# Fitting a minibinder to a NifU domain surface

This site asks a binder to solve two chemical problems at once. A tryptophan, a tyrosine and a leucine offer nonpolar surface to bury, but they lie among charged and polar side chains that are costly to take out of water without a partner. The target is a NifU domain-containing protein from Desulfobacterales, and the sequence may represent just one domain of it.

Target sequence: MENINQLLEGHSQNYREMALQSDQYQPLRDADGYGKRTGQCGDTVEMYLRISNDTIQEVGFQIEGCLNTNACANTLAYMAKGKCMDDAWNLTSSHIIDYLETLPPHENHCADLACGAFYLALKNAQDHKQTPWKKQYQRSVPL

Starting minibinder, 81 residues: NDIDLSGMTKEEVVEIARREPGKARRWFHMNIMNFDDLDDAVASLSFNQQIALILQFRIDPNLSDDEKRAAIREAIEALRQ

In silico complex, binder last:
């Protein structure tokens, strides 16, 4: 029988808050940027960005993965919201790992996975900004 | 405001990657991953491998898109050996 308190034992407060967050960053219906990555372990992260005035106004994500993947995706979304596009490209898996403090080192690939999906979403949003007439021909994110 | 790495020396690219890693990362994603058939191949590269690809790969602006794709694919294979 799994006990959430036992799963969180020994983890930092930051990790606990991010690992337990489940409803903060829901997928966005009309995202300006979308990115999806699947890791070798089969975990997936999908990132959704709404952008206005070159600034990330809203972040959403959907994952298939463990508690650690959820913690990483929430941390990245938290750090990304409010960033201008140029500063967003400076967010890395090291920032996620440092914030969480107690992410097990063998789970660092979860932070890499979240960042990978995020960079694809940034690229997707910037492609749409540079060639807005192509937006109707690219697959938009699901609702 | 975008940095264009295609005309820079090796020393300039390395300094940009050290000082402005986000700009180098953006340039890589916007200019190398801009070829849809390469996305999976380049998506698995680490940041250091991305910089190595930029340093090894120099796209002749007069190449066709197909020639650019072939050149990038060959450079990726060389990095993985």
């Amino acid at each position: 029988m799994e006990n959430i308190n036992q799963l969180l034992e020994g983890h930092s407060q930051n990790y606990r808050e991010m690992a337990l967050q489940s409803d903060q960053y829901q997928p966005l219906r009309d995202a300006d940027g979308y990115g999806k990555r699947t890791g070798q372990c089969g975990d997936t992260v999908e990132m959704y960005l709404r952008i206005s005035n070159d600034t990330i106004q809203e972040v959403g994500f959907q994952i298939e993965g463990c508690l650690n993947t959820n913690a990483c995706a929430n941390t990245l979304a938290y750090m990304a919201k409010g960033k201008c596009m140029d500063d967003a490209w400076n967010l890395t898996s090291s920032h996620i790992i440092d914030y969480l403090e107690t992410l097990p080192p063998h789970e660092n690939h979860c932070a890499d996975l979240a960042c990978g999906a995020f960079y694809l979403a940034l690229k997707n949003a910037q492609d749409h900004k540079q060639t807005p007439w192509k937006k109707q021909y690219q697959r938009s994110v699901p609702l | 405001n975008d940095i264009d790495l295609s005309g820079m020396t090796k020393e300039e690219v390395v300094e940009i990657a050290r000082r402005e890693p986000g700009k180098a990362r953006r340039w890589f994603h916007m200019n190398i991953m801009n070829f849809d058939d390469l996305d999976d191949a380049v998506a698995s590269l680490s940041f250091n491998q991305q910089i190595a690809l930029i340093l090894q790969f120099r796209i002749d602006p007069n190449l066709s898109d197909d020639e650019k794709r072939a050149a990038i694919r060959e450079a990726i294979e060389a990095l993985r050996q």

All structures here are modeled, and every verdict on binding is a prediction computed from them, not a measurement.

The starting binder works mainly through helix 2, where G22, R25, R26, H29 and M30 meet the target around W89, Y119 and K123. Binder M33 contributes from the following loop, and A43 on helix 3 reaches target R37. Replacements always refer to the binder, and each step is made on the running best and compared with it.

## Step 1: R25K/R26T/H29R

All three helix 2 residues lie against target W89. R25 also hydrogen-bonds to its backbone, R25 and H29 touch target Y119, and R26 makes a salt bridge to target D86 and a hydrogen bond to Q126. Predicted binding is much weaker, and the model finds no reliable pose. Disturbing so much around one tryptophan probably removes an anchor, though no single replacement can be blamed.

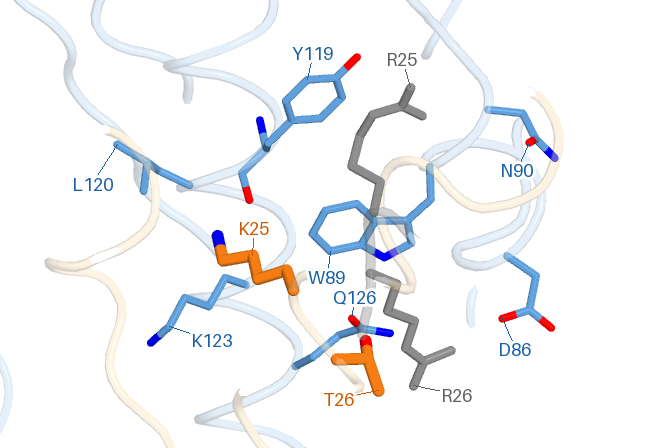
R25K/R26T laid onto the earlier pose, with old side chains in gray, new ones in orange, and target residues including D86, W89 and Y119 in blue. The close-ups each come from a single predicted structure, whose polar contacts are dashed; some don't hold up in repeat predictions, and the text doesn't count them.

## Step 2: P21Q/H29V/N34W

P21 on helix 2 grazes target N90, H29 rests on target W89 and Y119, and loop residue N34 brushes target K123 and D127. The result is far weaker predicted binding. With the placement uncertain, I can only suggest that a short, branched valine covers the aromatic pair poorly; the other replacements may matter too.

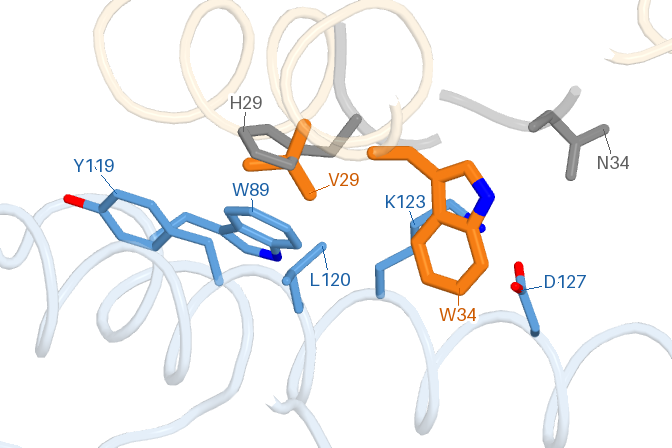
H29V/N34W near target W89, Y119, K123 and D127.

## Step 3: R25E/A43N

R25 engages target W89 and Y119, while A43 touches target R37 and hydrogen-bonds to it through its own backbone. Predicted binding weakens sharply, leaving no trustworthy pose. One likely cost is that glutamate cannot donate a hydrogen bond to the target backbone as arginine does.

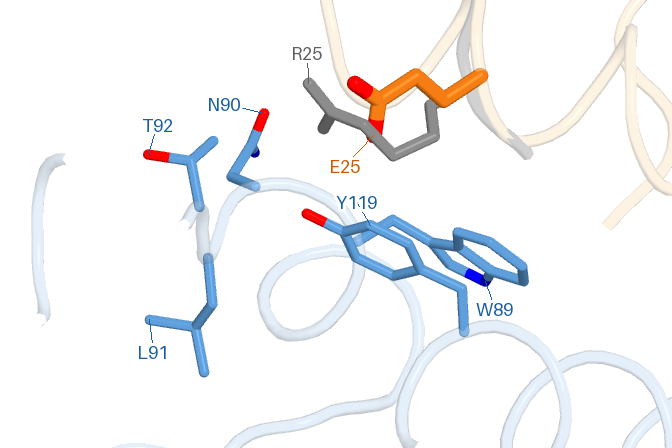
R25E laid onto the earlier pose, beside target W89, N90 and Y119.

## Step 4: H29F/A43E/L45I

H29 sits on target W89 and Y119, A43 meets target R37, and loop residue L45 has no lasting contact. This combination is predicted to bind more weakly. The binder shifts, with F29 reaching target L120 as well. E43 still leans on target R37, but the backbone hydrogen bond now comes from binder D39. The rearrangement may outweigh whatever the larger ring offers.

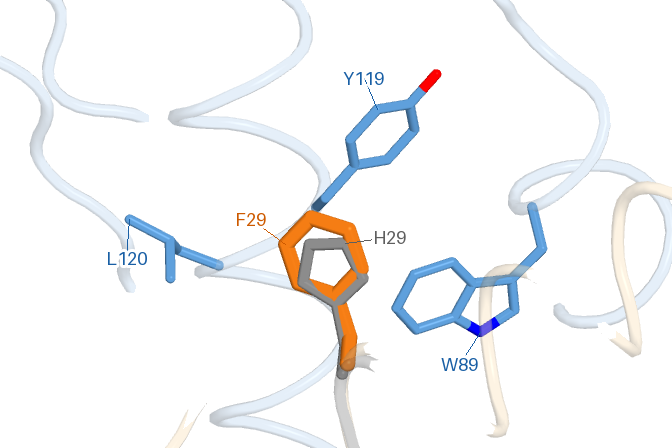
H29F against target W89, Y119 and L120.

## Step 5: M30F/A43Y

M30 lies along target K123 and Q126, and A43 adjoins target R37. Predicted binding comes out weaker. F30 keeps the same partners, while Y43 adds target L120 but loses the backbone bond to R37. Binder N34 gains a hydrogen bond to target K123, and R26 loses its bond to target Q126. The two rings perhaps disturb more polar geometry than their packing repays.

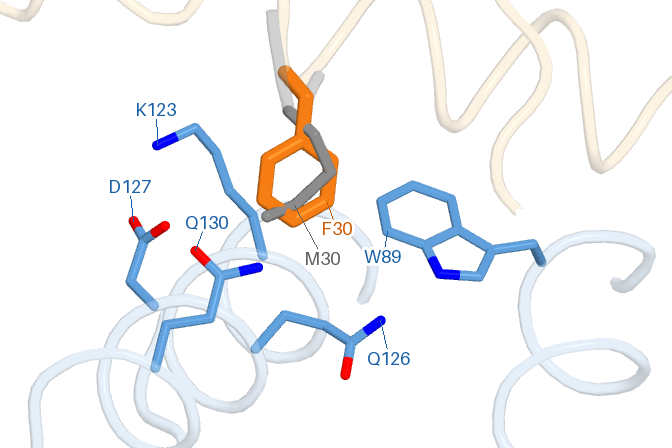
M30F among target W89, K123, Q126 and D127.

## Step 6: R25L

R25 both covers target W89 and Y119 and hydrogen-bonds to the W89 backbone. This replacement alone makes predicted binding much weaker, and the binder cannot be placed with confidence. Leucine offers hydrocarbon but no side-chain donor, which suggests that arginine's reach and polar tip matter.

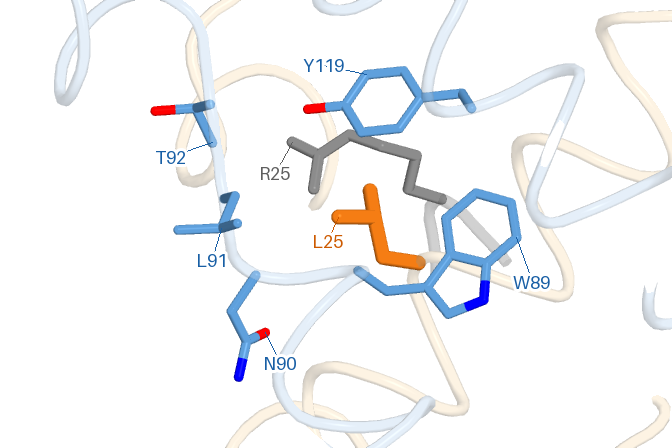
R25L beside target W89, L91, T92 and Y119.

## Step 7: P21S/R26I

P21 only skims target N90, whereas R26 engages target D86, W89 and Q126. Predicted binding is far weaker, with no dependable pose. Loss of the salt bridge is my first suspect, although removing proline could also alter the helix. The starting design is still the running best.

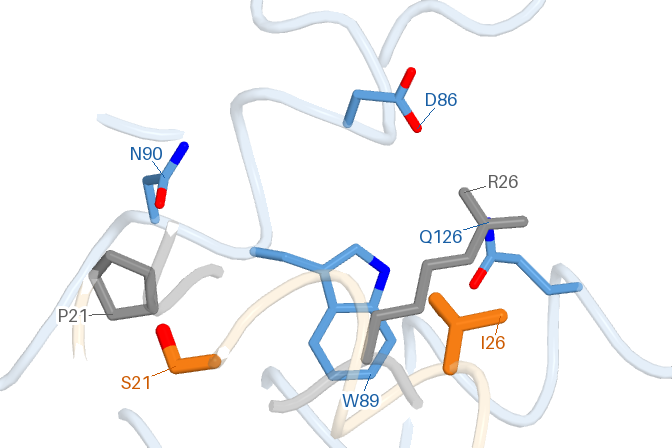
P21S/R26I laid onto the earlier pose, with target D86, W89, N90 and Q126.

## Step 8: H29Y

The H29 ring contacts target W89 and Y119. With tyrosine, predicted binding is stronger, and this becomes the running best. Y29 keeps both aromatic partners and extends to target L120 and K123. The larger side chain probably fills the space more completely, burying the leucine and the hydrocarbon stem of the lysine. Phenylalanine also reaches L120 in step 4, but the accompanying replacements prevent a clean comparison of the two rings.

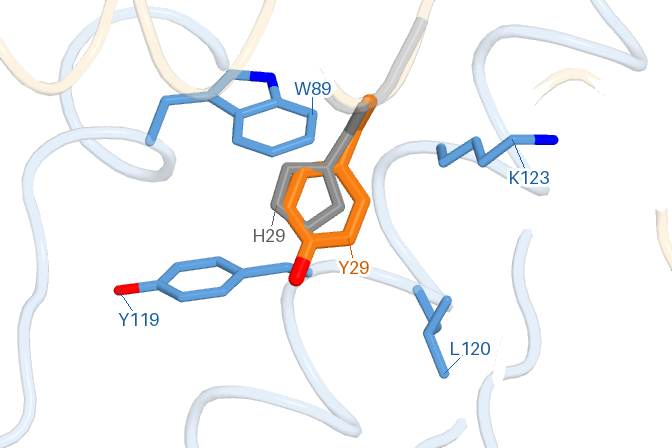
H29Y with target W89, Y119, L120 and K123.

## Step 9: Y29H/N34P/N48T

Y29 spans target W89, Y119, L120 and K123; N34 grazes that lysine, and N48 on helix 4 has no steady partner. Together the replacements weaken predicted binding. Histidine retreats to W89 and Y119, and neither P34 nor T48 holds the target. The smaller footprint at position 29 seems the simplest explanation.

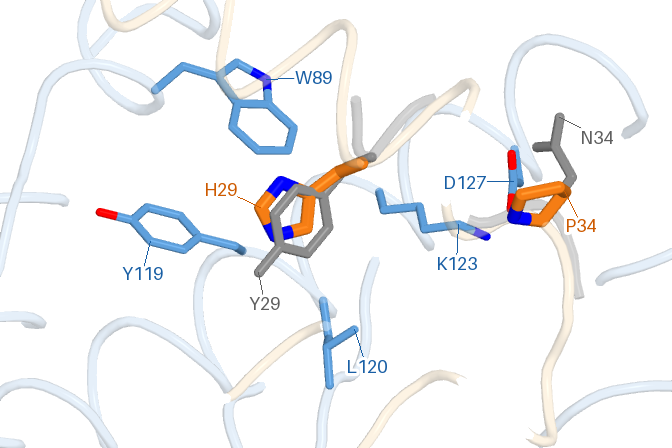
Y29H/N34P near target W89, Y119, L120 and K123.

## Step 10: D39A

In the running best, D39 on helix 3 rests against target L120. Predicted binding is essentially unchanged, and the replacement is not kept. Alanine gives up the contact, so this meeting of an acidic side chain with a leucine apparently contributes little.

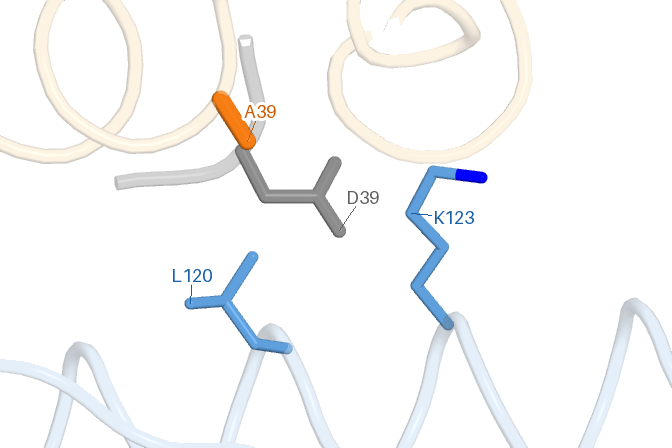
D39A beside target L120 and K123.

## Step 11: R25L/D39A

R25 holds target W89 and Y119, and D39 touches target L120. Much weaker predicted binding follows. In a shifted pose, L25 still covers both aromatics but lacks the hydrogen bond, and A39 scarcely reaches L120. Binder A43 gains contact with target G116 and a backbone bond to R37. Since D39A alone is neutral, the arginine is probably the important loss.

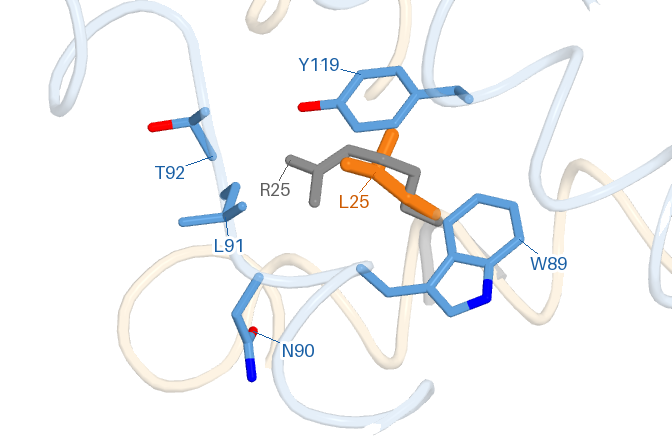
R25L with target W89, N90 and Y119.

## Step 12: R25L/D40E

R25 bonds to the backbone of target W89, while D40 on helix 3 forms a salt bridge with target R37 and a hydrogen bond to the T38 backbone. Again predicted binding is far weaker. L25 retains only its packing, and E40 merely brushes T38. As the binder moves, its P21 and F47 meet target T92 and A43 meets G116, while M33 stops packing against K123. These scattered gains appear to be poor substitutes for directional polar bonds.

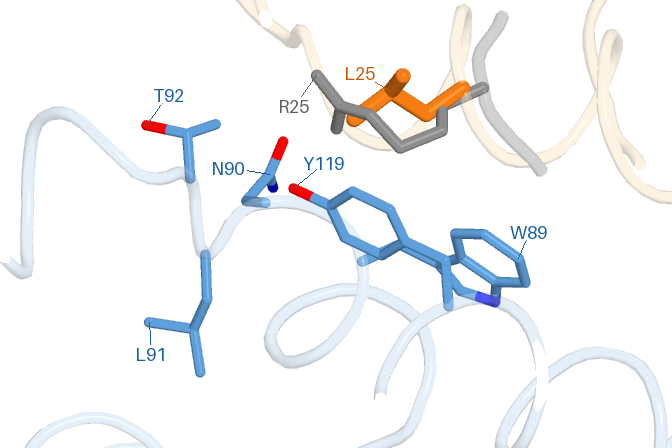
R25L near target W89, T92 and Y119.

## Step 13: P21A/M30Y

P21 lightly touches target N90, and M30 lies against target K123 and Q126. The pair is predicted to bind much more weakly, and no convincing pose emerges. A rigid ring may fit less well than flexible methionine, consistent with step 5. However, steps 2 and 7 also remove P21 and lose the pose, so the proline could be responsible.

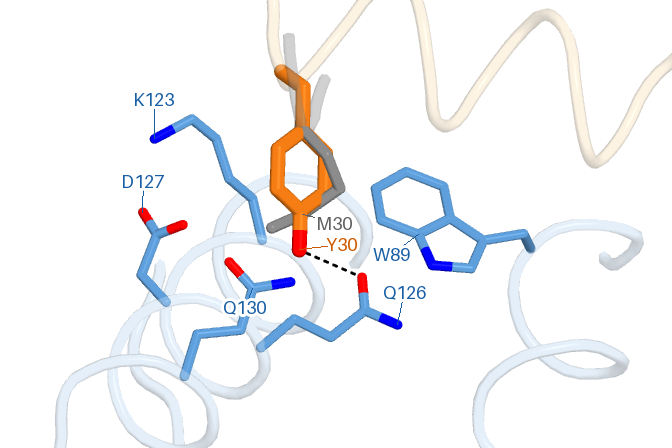
M30Y among target W89, K123, Q126 and Q130.

## Step 14: M30Q/M33E/A43Q

M30 covers target K123 and Q126. M33 covers target L120 and K123, also bonding to the lysine through its own backbone, and A43 touches target R37 and L120. Predicted binding weakens greatly. The pose shifts, Q30 and E33 make only glancing contacts, and Q43 lies on target R37 and G116. Glutamate forms no salt bridge with K123, suggesting that this lysine is better served by nonpolar packing along its stem.

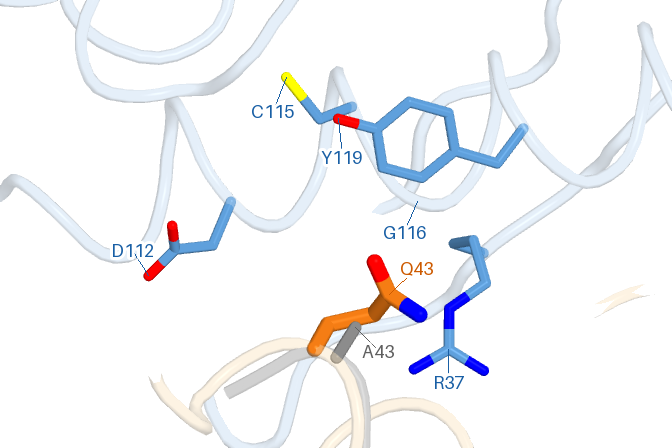
A43Q with the old binder laid onto the new pose, near target R37, G116 and Y119.

## Step 15: D36P/E74R/A78R

D36 on helix 3 and E74 and A78 on helix 5 make no persistent contact with the target. Predicted binding is stronger, and all three replacements join the running best. The new residues have no steady partners either, so contacts do not explain the gain. Proline might stabilize the start of helix 3, or the more positive net charge might help, but both ideas are conjecture.

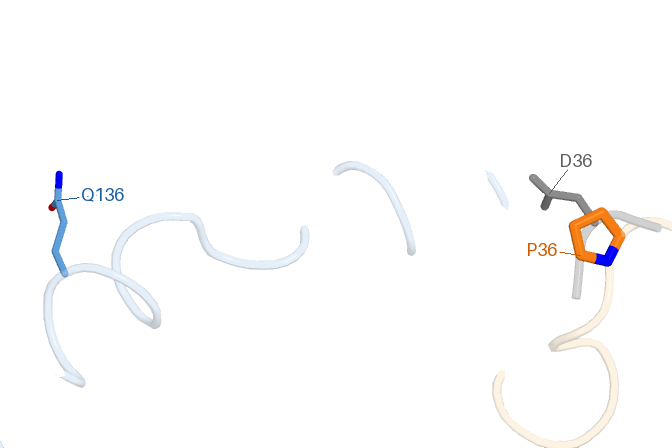
D36P shown with target Q136.

## Step 16: Y29H

Y29 sits among target W89, Y119, L120 and K123, and its backbone now hydrogen-bonds to the lysine. Restoring histidine makes predicted binding much weaker. The binder shifts, and position 29 keeps only W89 and Y119. This isolated reversal supports the idea that tyrosine's wider reach helps seat helix 2.

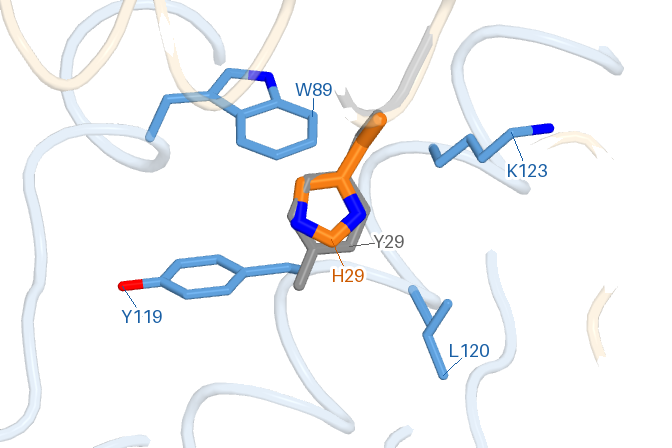
Y29H against target W89, Y119, L120 and K123.

## Step 17: N1K/S44D

N1, at the binder's terminus, has no regular partner, and S44 on helix 3 just reaches target R37. Predicted binding strengthens, and both replacements are carried forward. D44 forms a salt bridge with R37 and a hydrogen bond to target Q40, whereas K1 only grazes target D86. The new carboxylate looks like the larger contributor, although the pair is tested together.

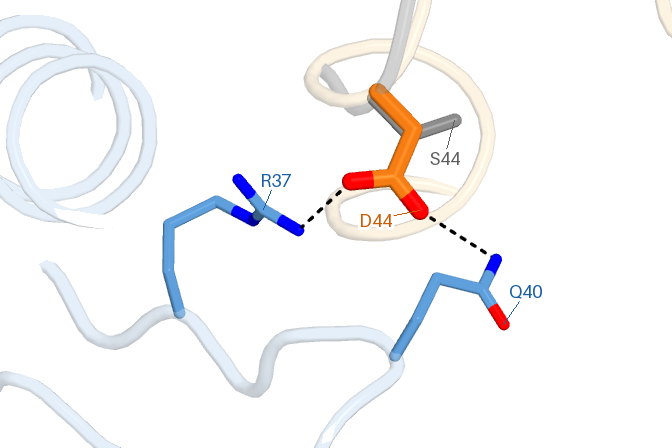
S44D with target R37 and Q40.

## Step 18: D37E/D44S

On helix 3, binder D37 has no stable target contact, while D44 bonds to target R37 and Q40. The variant shows weaker predicted binding. Serine loses both bonds, and E37 finds no partner. That points to the acid at position 44, with the caveat that D37E is never tested alone.

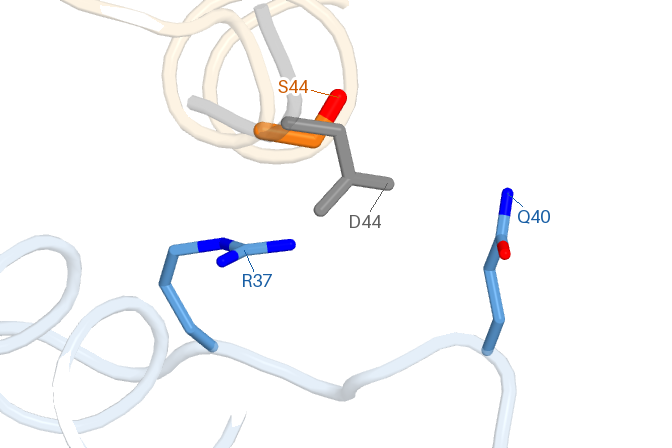
D44S beside target R37 and Q40.

## Step 19: K1N/A41Q/N48E

K1 brushes target D86; A41 on helix 3 and N48 on helix 4 have no sustained contacts. Predicted binding is weaker here. None of the new residues engages the target, yet binder M33 and D39 lose their packing on target L120, and D40 loses its bond to the T38 backbone. The effect may be indirect, through the seating of helix 3 and the preceding loop.

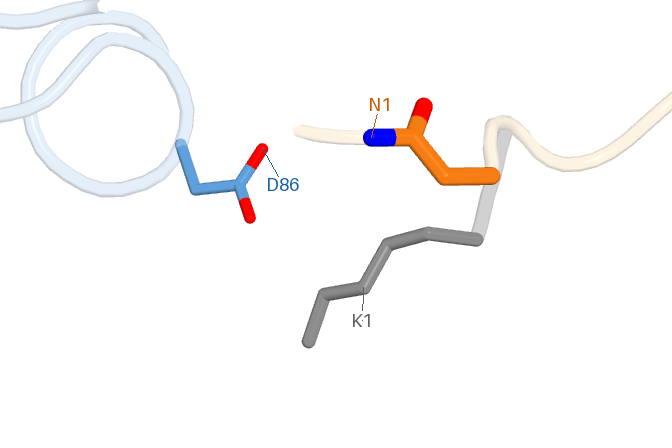
K1N near target D86.

## What this target wants from a binder

The best design overall comes from step 17 and carries N1K/H29Y/D36P/S44D/E74R/A78R. Its predicted binding is much stronger than that of the starting design, and its interface is modeled with confidence.

Final sequence: KDIDLSGMTKEEVVEIARREPGKARRWFYMNIMNFPDLDDAVADLSFNQQIALILQFRIDPNLSDDEKRAAIRRAIERLRQ

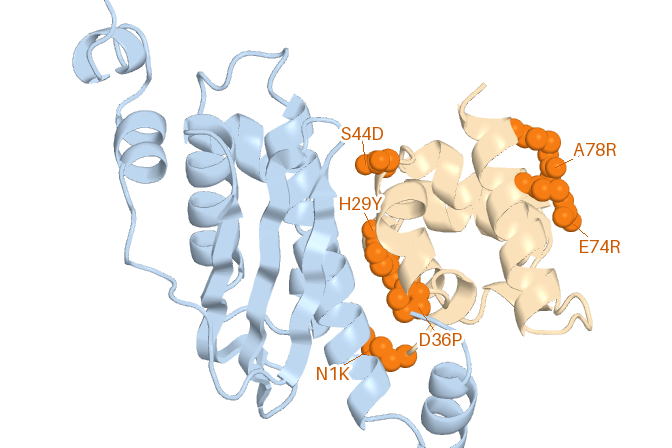
The final complex, with the target in pale blue, the binder in pale orange, and side chains that differ from the start as orange spheres.

The predictions favor a helix that combines packing with polar anchors around target W89. Binder position 25 wants arginine, which covers W89 and Y119 while bonding to the target backbone. Position 29 prefers tyrosine to histidine, extending the contact to target L120 and K123. Single replacements support both preferences. Combined replacements suggest keeping arginine at 26 for target D86, and flexible, nonpolar methionines at 30 and 33 around target K123. The backbone of binder G22 adds a hydrogen bond to target N90.

On helix 3, the predictions favor aspartates at 40 and 44, which share target R37 and bond to T38 and Q40 respectively, with a small alanine at 43. The side chain of binder D39 appears dispensable, while D36P/E74R/A78R helps as a group for reasons the contacts do not reveal.

The clearest things to avoid, by these predictions, are trading the hydrogen bond of R25 for packing alone and shrinking Y29 to histidine. Larger residues at 43, aromatic rings at 30, polar substitutes for the methionines and removal of P21 also accompany weaker predicted binding, though only ever alongside other replacements.